Biochemist: The target is aspartate 1-decarboxylase from Fibrobacterota, or possibly one domain of it: MTRRFLSAKLRDIVVTGAFIDYEGSITLDENYLEQTGILPFEEVHVLNVDTGTRFVTYAIKGKRGSGAVELNGPAAHLGKPGDRIMVLTYAYLTAEDIPHHKPRIVSILPK

The starting nanobody, numbered sequentially along its chain, is: QVQLQESGGGLVQAGGSLRLSCTASGRTFILAAVGWFRQAPGKDREFVAAIYLYTGGTDNAGSVKGRFTISRDNAKNTVYLQMNSLKPEDTAVYYCAAARRAGDESEDDYDYWGQGTQVTVSS

Predicted structure:
């Protein structure tokens, strides 16, 4: 039996762009992905602090050092530049893994 | 929507310096990156440097690393390319480009382009 636990949380980030005519995804600066351990194409949950919405998409790599936080395709309807968001991942853990699990929680400073 | 105007090009001797300027006008608040590209006669246009407007982070092509510095003055909506230790190989038309998304070094990621300014480095 596995149970689902928070794996990574990227918080205190601000949307930098919204592009409805691009493939549905969220683009995140590669530095943010590395700090959290989130992989390209990994399923992510996005919580928009300013609108109260929650949606699911996948992450793609943004240019390292750019600060990119871009909502693409249908996700572009769910936020706009300036919105504060959080990005979460979850993992399925066995009973053996649970006592050793430490989620990676990363806070990004404002621009 | 966005207009870019380069200035500062010209003729300089090898070892010399020039500073290129790129002034943006129009809906500049939509921009995520400004970069410089160059094209020598008979060659493909190549990436030179970029600045990412959200972070202030910069990136340089390997061929100009340590010699060229990209910077910005937000109050003037202007990006600069300081070119030091110039070589004849740096002779090209230099283009300012701007992108709505933070892209890679590909010119395909840049949405707006200036007309170009000639830089000529003599021996």
């Amino acid at each position: 039996m596995t149970r689902r636990f928070l794996s990574a949380k990227l918080r205190d980030i601000v949307v930098t762009g919204a592009f409805i005519d691009y493939e549905g995804s969220i683009t995140l600066d590669e530095n943010y992905l590395e700090q959290t351990g989130i992989l390209p194409f990994e399923e992510v949950h996005v919580l928009n602090v300013d609108t109260g919405t929650r949606f699911v998409t996948y992450a793609i790599k943004g240019k390292r050092g750019s600060g990119a936080v871009e909502l693409n395709g249908p996700a572009a309807h769910l936020g706009k530049p300036g919105d504060r968001i959080m990005v979460l991942t979850y993992a399925y853990l066995t009973a053996e893994d649970i006592p050793h699990h430490k989620p990676r929680i990363v806070s990004i400073l404002p621009k | 929507q966005v207009q870019l105007q380069e200035s500062g090009g010209g003729l300089v001797q090898a070892g010399g310096s020039l500073r290129l300027s790129c002034t943006a006008s129009g809906r500049t608040f939509i921009l995520a990156a400004v970069g410089w590209f160059r094209q020598a006669p008979g060659k493909d246009r190549e990436f030179v440097a970029a600045i990412y407007l959200y972070t202030g982070g910069t990136d340089n092509a390997g061929s100009v690393k340590g010699r060229f510095t990209i910077s910005r003055d937000n109050a003037k909506n202007t990006v600069y390319l300081q070119m030091n230790s110039l070589k004849p190989e740096d002779t090209a038309v230099y283009y300012c480009a701007a992108a709505r998304r933070a892209g890679d070094e590909s010119e395909d990621d840049y949405d707006y382009w200036g007309q170009g300014t000639q830089v000529t480095v003599s021996s």

Structural biologist: Every structure here is computed, and each mutation's effect is inferred from those predictions rather than measured.

Biochemist: Does aspartate in place of the binder's Gly103 weaken its hold?

Structural biologist: Yes, the predicted hold is weaker. This CDR3 glycine only grazes the target's Lys63. An acid might seem a natural partner for that lysine, but the variant has no reliable docking position.

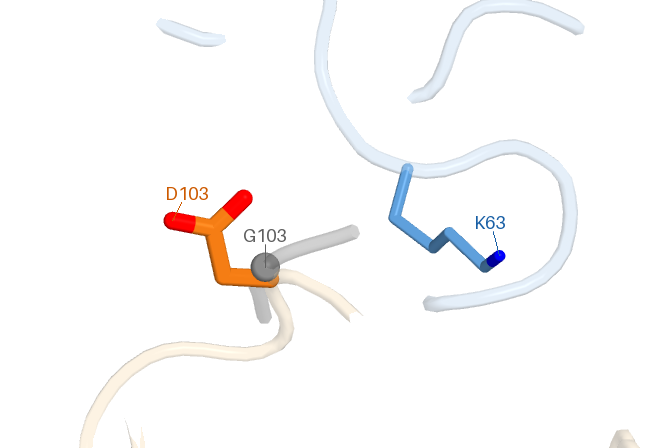
Aspartate in place of Gly103 near target Lys63, with the old side chain gray, the new one orange and target residues blue. In every panel, a dashed line is a polar contact in that particular model; the description keeps to bonds found in a majority of the models.

Biochemist: What does histidine in place of Tyr52 do to affinity?

Structural biologist: It lowers predicted affinity. The CDR2 tyrosine rests against the target's Lys63 and Ser66, whereas the histidine variant cannot be placed with confidence. The smaller, more polar ring may cover that loop less well.

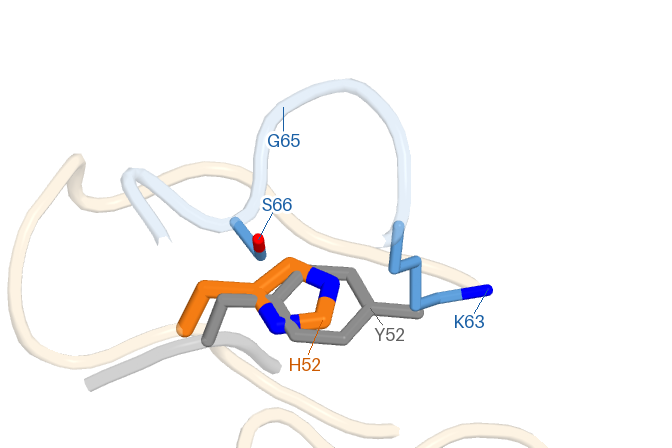
Histidine in place of Tyr52, with target Lys63, Gly65 and Ser66.

Biochemist: Would a variant with asparagine in place of Gly57 be preferred?

Structural biologist: Yes, it is predicted to bind better. The CDR2 glycine hardly reaches the target's Gly65, while asparagine hydrogen-bonds to that residue's backbone. A short amide suits an exposed stretch of main chain, which probably explains the gain. This becomes the working design.

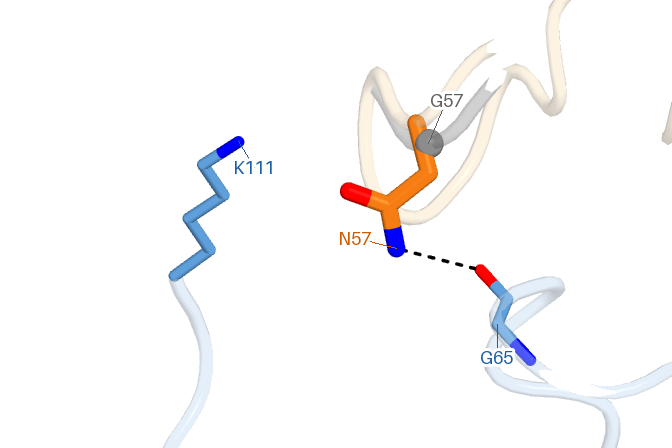
Asparagine in place of Gly57, with target Gly65 and Lys111.

Biochemist: On that background, which way does aspartate in place of Gly103 move binding?

Structural biologist: Downward, in the prediction. Aspartate only brushes the target's Lys63, as glycine does. The binder's Glu105 gains a salt bridge to that lysine, but this does not compensate.

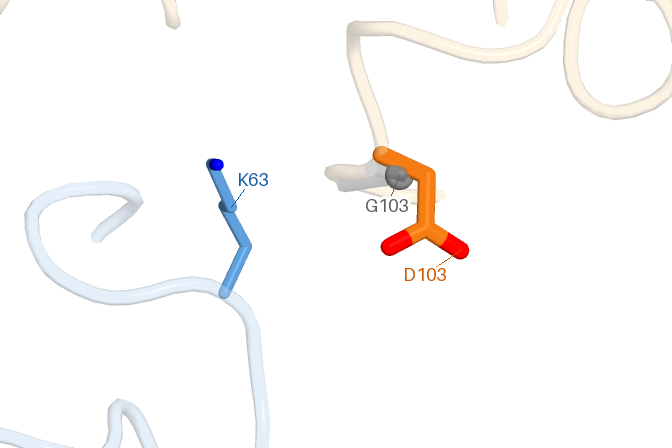
Aspartate in place of Gly103, with target Lys63.

Biochemist: Do arginine in place of Gly56 and aspartate in place of Gly103 together loosen the hold?

Structural biologist: Yes, the modelled hold is looser. Position 56, in CDR2, has no lasting target contact before or after, and position 103 still just skims the target's Lys63. The aspartate is the suspect, since it also does harm alone.

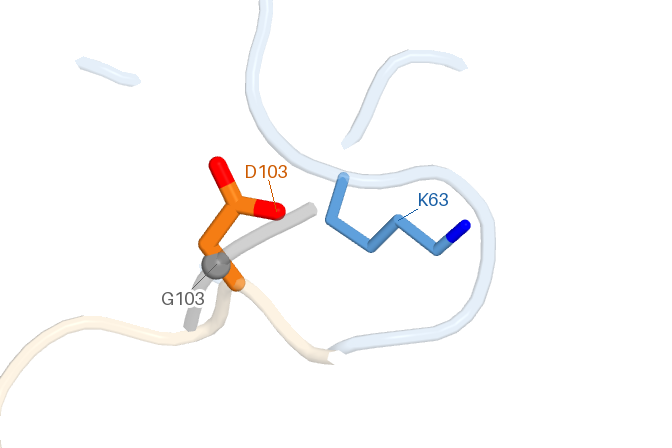
Aspartate in place of Gly103 in the double variant, with target Lys63.

Biochemist: What happens to affinity with aspartates in place of both Gly103 and Ser106?

Structural biologist: Predicted affinity falls. Position 103 loses its faint touch on the target's Lys63, and position 106, also in CDR3, stays out of contact. The added charges find no partner.

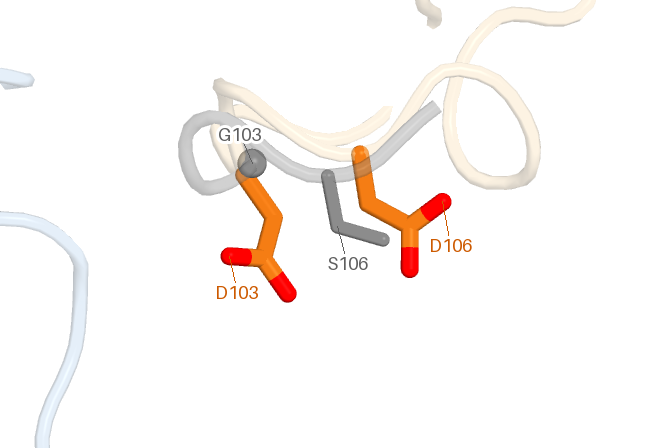
Aspartates in place of Gly103 and Ser106, with no target residue close enough to draw.

Biochemist: Would arginine in place of Gly56, by itself, beat the working design?

Structural biologist: No, the two are predicted to bind about equally. Glycine makes no steady contact, and arginine merely grazes the target's Lys111, a like charge with little to offer it. The working design stays.

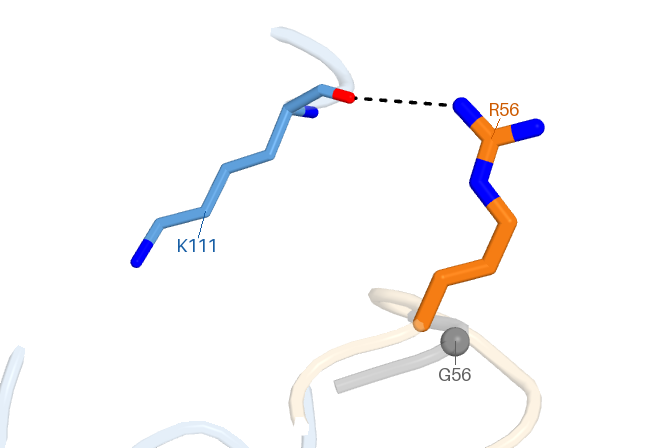
Arginine in place of Gly56, with target Lys111.

Biochemist: Where does binding go with tyrosine in place of Asp59 and lysine in place of Arg101?

Structural biologist: Sharply downward in the prediction, with no dependable binding position. In the working design, Asp59 of CDR2 forms a salt bridge with the target's Lys63. Arg101 of CDR3 lies against the target's Phe19, Tyr22 and Glu70, hydrogen-bonds to Tyr22 and Asn72, and pairs its charge with Glu70. Lysine keeps the charge but lacks arginine's flat, multiply bonding tip. That could matter greatly, though either mutation may be responsible.

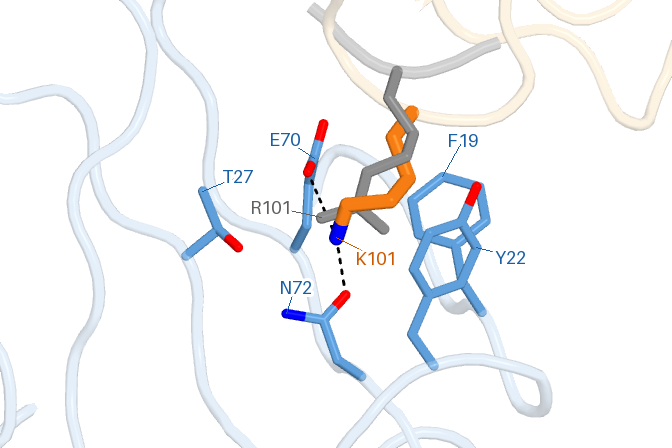
Lysine in place of Arg101, with target Phe19, Tyr22, Thr27, Glu70 and Asn72.

Biochemist: Do arginine in place of Gly56 and phenylalanine in place of Glu105 reduce the hold?

Structural biologist: No, the predicted hold becomes much firmer, and both enter the working design. Neither position steadily touches the target, before or after. The binder's Tyr52 gains packing on the target's Gly65, while its Thr55 loses packing on Ser66 and its Asp59 loses the bridge to Lys63. These shifts do not explain so large a gain. Arginine alone changes little, which points to the CDR3 phenylalanine or to the combination.

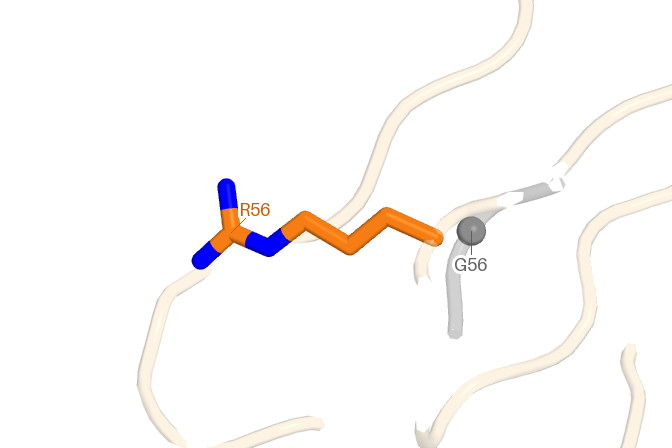
Arginine in place of Gly56, with no target residue close enough to draw.

Biochemist: What does aspartate in place of Gly103 do to affinity now?

Structural biologist: It greatly lowers predicted affinity. Glycine's light touch on the target's Lys63 gives way to a complex with no trustworthy arrangement. Next door, the binder's Ala102 hydrogen-bonds through its backbone to the target's Glu70, so the loop may need glycine's flexibility, or may not tolerate an acid there.

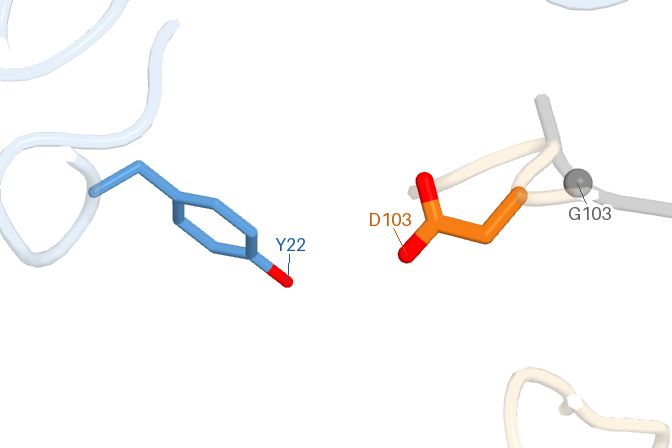
Aspartate in place of Gly103, laid onto the earlier design's pose, with target Tyr22.

Biochemist: Would serine in place of Phe29 be preferred?

Structural biologist: No, the working design is expected to bind far better. This CDR1 phenylalanine only just reaches the target's Pro81, and serine makes no steady contact. The binder's Arg101 also stops packing against the target's Glu70, so the ring may help support the binding loops.

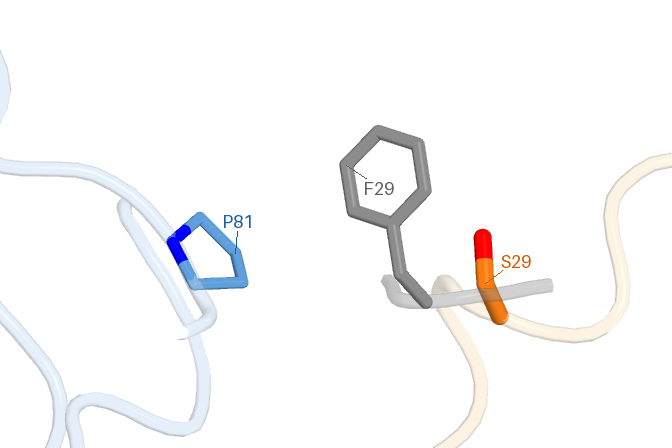
Serine in place of Phe29, with target Pro81.

Biochemist: Which way do serine in place of Thr55 and lysine in place of Arg100 move binding?

Structural biologist: Predicted binding stays about level. Serine retains a hydroxyl and the hydrogen bond to the target's Gly65 backbone, and lysine, like arginine, lays its long chain against the target's Phe19. The binder's Asp104 gains a salt bridge with the target's Lys63, without net benefit. Neither mutation is kept.

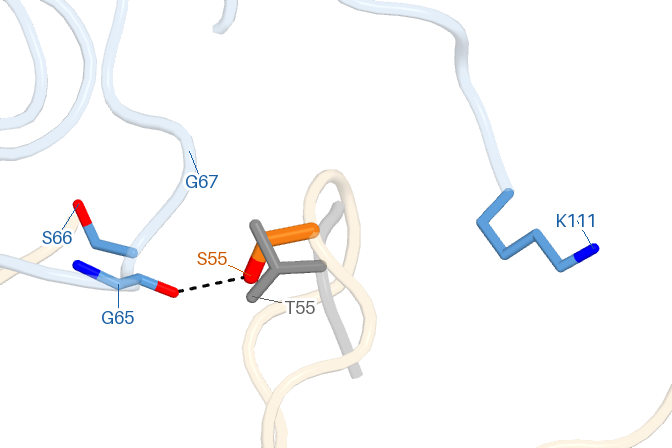
Serine in place of Thr55, with target Gly65, Ser66, Gly67 and Lys111.

Biochemist: Does glutamine in place of Arg101 weaken the hold?

Structural biologist: Yes, the predicted hold is far weaker, with no confident placement. Glutamine is shorter and neutral, so it cannot supply the salt bridge to the target's Glu70 and probably cannot span Phe19, Tyr22 and Asn72. This time the loss traces to position 101 alone.

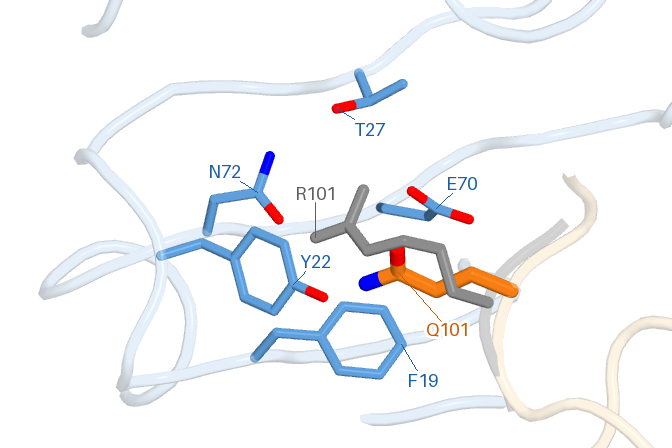
Glutamine in place of Arg101, laid onto the earlier design's pose, with target Phe19, Tyr22, Thr27, Glu70 and Asn72.

Biochemist: What does glutamine in place of Ala33 do to affinity?

Structural biologist: It raises predicted affinity and joins the working design. Neither residue at this CDR1 position makes steady target contact, and the binder's Tyr52 loses its packing on the target's Lys63. The contacts leave the gain unexplained.

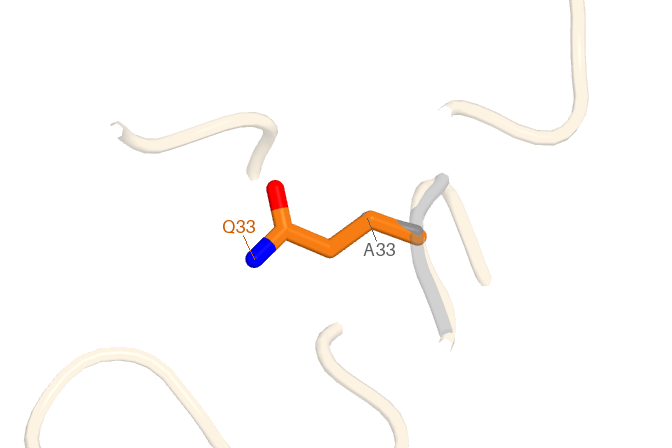
Glutamine in place of Ala33, with no target residue close enough to draw.

Biochemist: Would tryptophan in place of Thr55, with asparagine in place of Gly103, be preferred?

Structural biologist: No, the working design is predicted to bind much better. Threonine hydrogen-bonds to the target's Gly65 backbone, and glycine sits lightly by its Lys63, but the variant has no reliable pose. Either a bulky ring or the loss of glycine could be the cause.

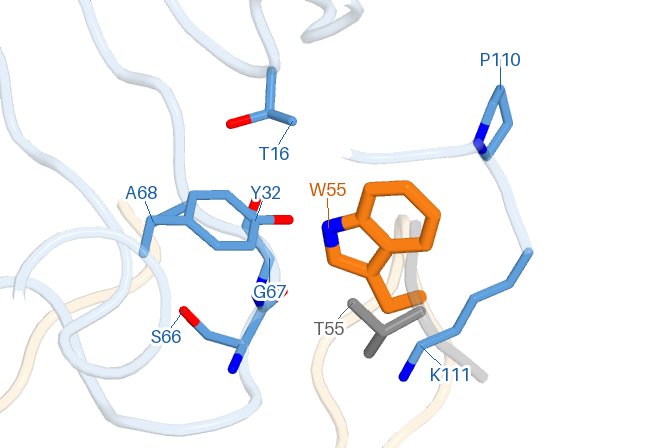
Tryptophan in place of Thr55, with nearby target residues including Thr16, Tyr32, Ser66 and Gly67.

Biochemist: And which way does histidine in place of Thr55 move binding?

Structural biologist: Steeply downward, by prediction. Histidine packs against the target's Ser66 and Gly67, and the binder's Asn57 gains packing on Gly65, but threonine's hydrogen bond to Gly65 disappears. Since the serine variant keeps that bond and holds level, a small hydroxyl side chain seems to matter more than added packing.

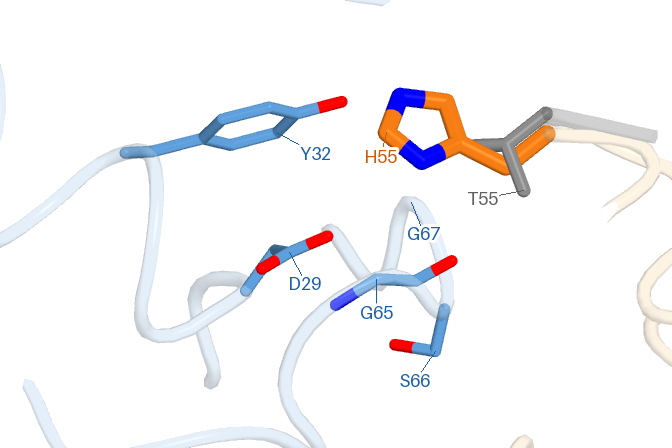
Histidine in place of Thr55, with target Asp29, Tyr32, Gly65, Ser66 and Gly67.

Biochemist: Which design is best overall?

Structural biologist: The one with glutamine in place of Ala33, arginine in place of Gly56, asparagine in place of Gly57 and phenylalanine in place of Glu105. Its interface is confidently modelled, and it is predicted to bind far better than the start: QVQLQESGGGLVQAGGSLRLSCTASGRTFILAQVGWFRQAPGKDREFVAAIYLYTRNTDNAGSVKGRFTISRDNAKNTVYLQMNSLKPEDTAVYYCAAARRAGDFSEDDYDYWGQGTQVTVSS

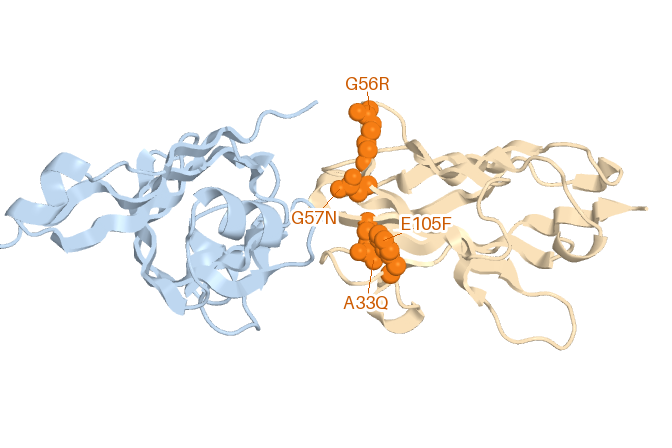
The final complex, with the target pale blue, the binder pale orange and side chains that differ from the start as orange spheres.

Biochemist: So what does this target want from a binder?

Structural biologist: The predictions favor two anchors. In CDR3, Arg101 packs on the target's Phe19 and Tyr22, bridges to Glu70 and hydrogen-bonds to Asn72. It is flanked by Ala102, whose backbone bonds to Glu70, and by a long side chain at 100, arginine or apparently lysine, against Phe19.

In CDR2, they favor a small hydroxyl at 55 and asparagine at 57, both bonding to the target's Gly65 backbone. Tyr52 covers the target's Gly65 and Ser66, and Tyr54 rests on its Thr16.

Away from direct contact, they favor keeping Phe29 and adding Gln33 and the Arg56 and Phe105 pair. They argue against replacing Arg101, putting rings at 55, histidine at 52 or aspartate at 103, and they show no clear reward for chasing salt bridges to the target's Lys63.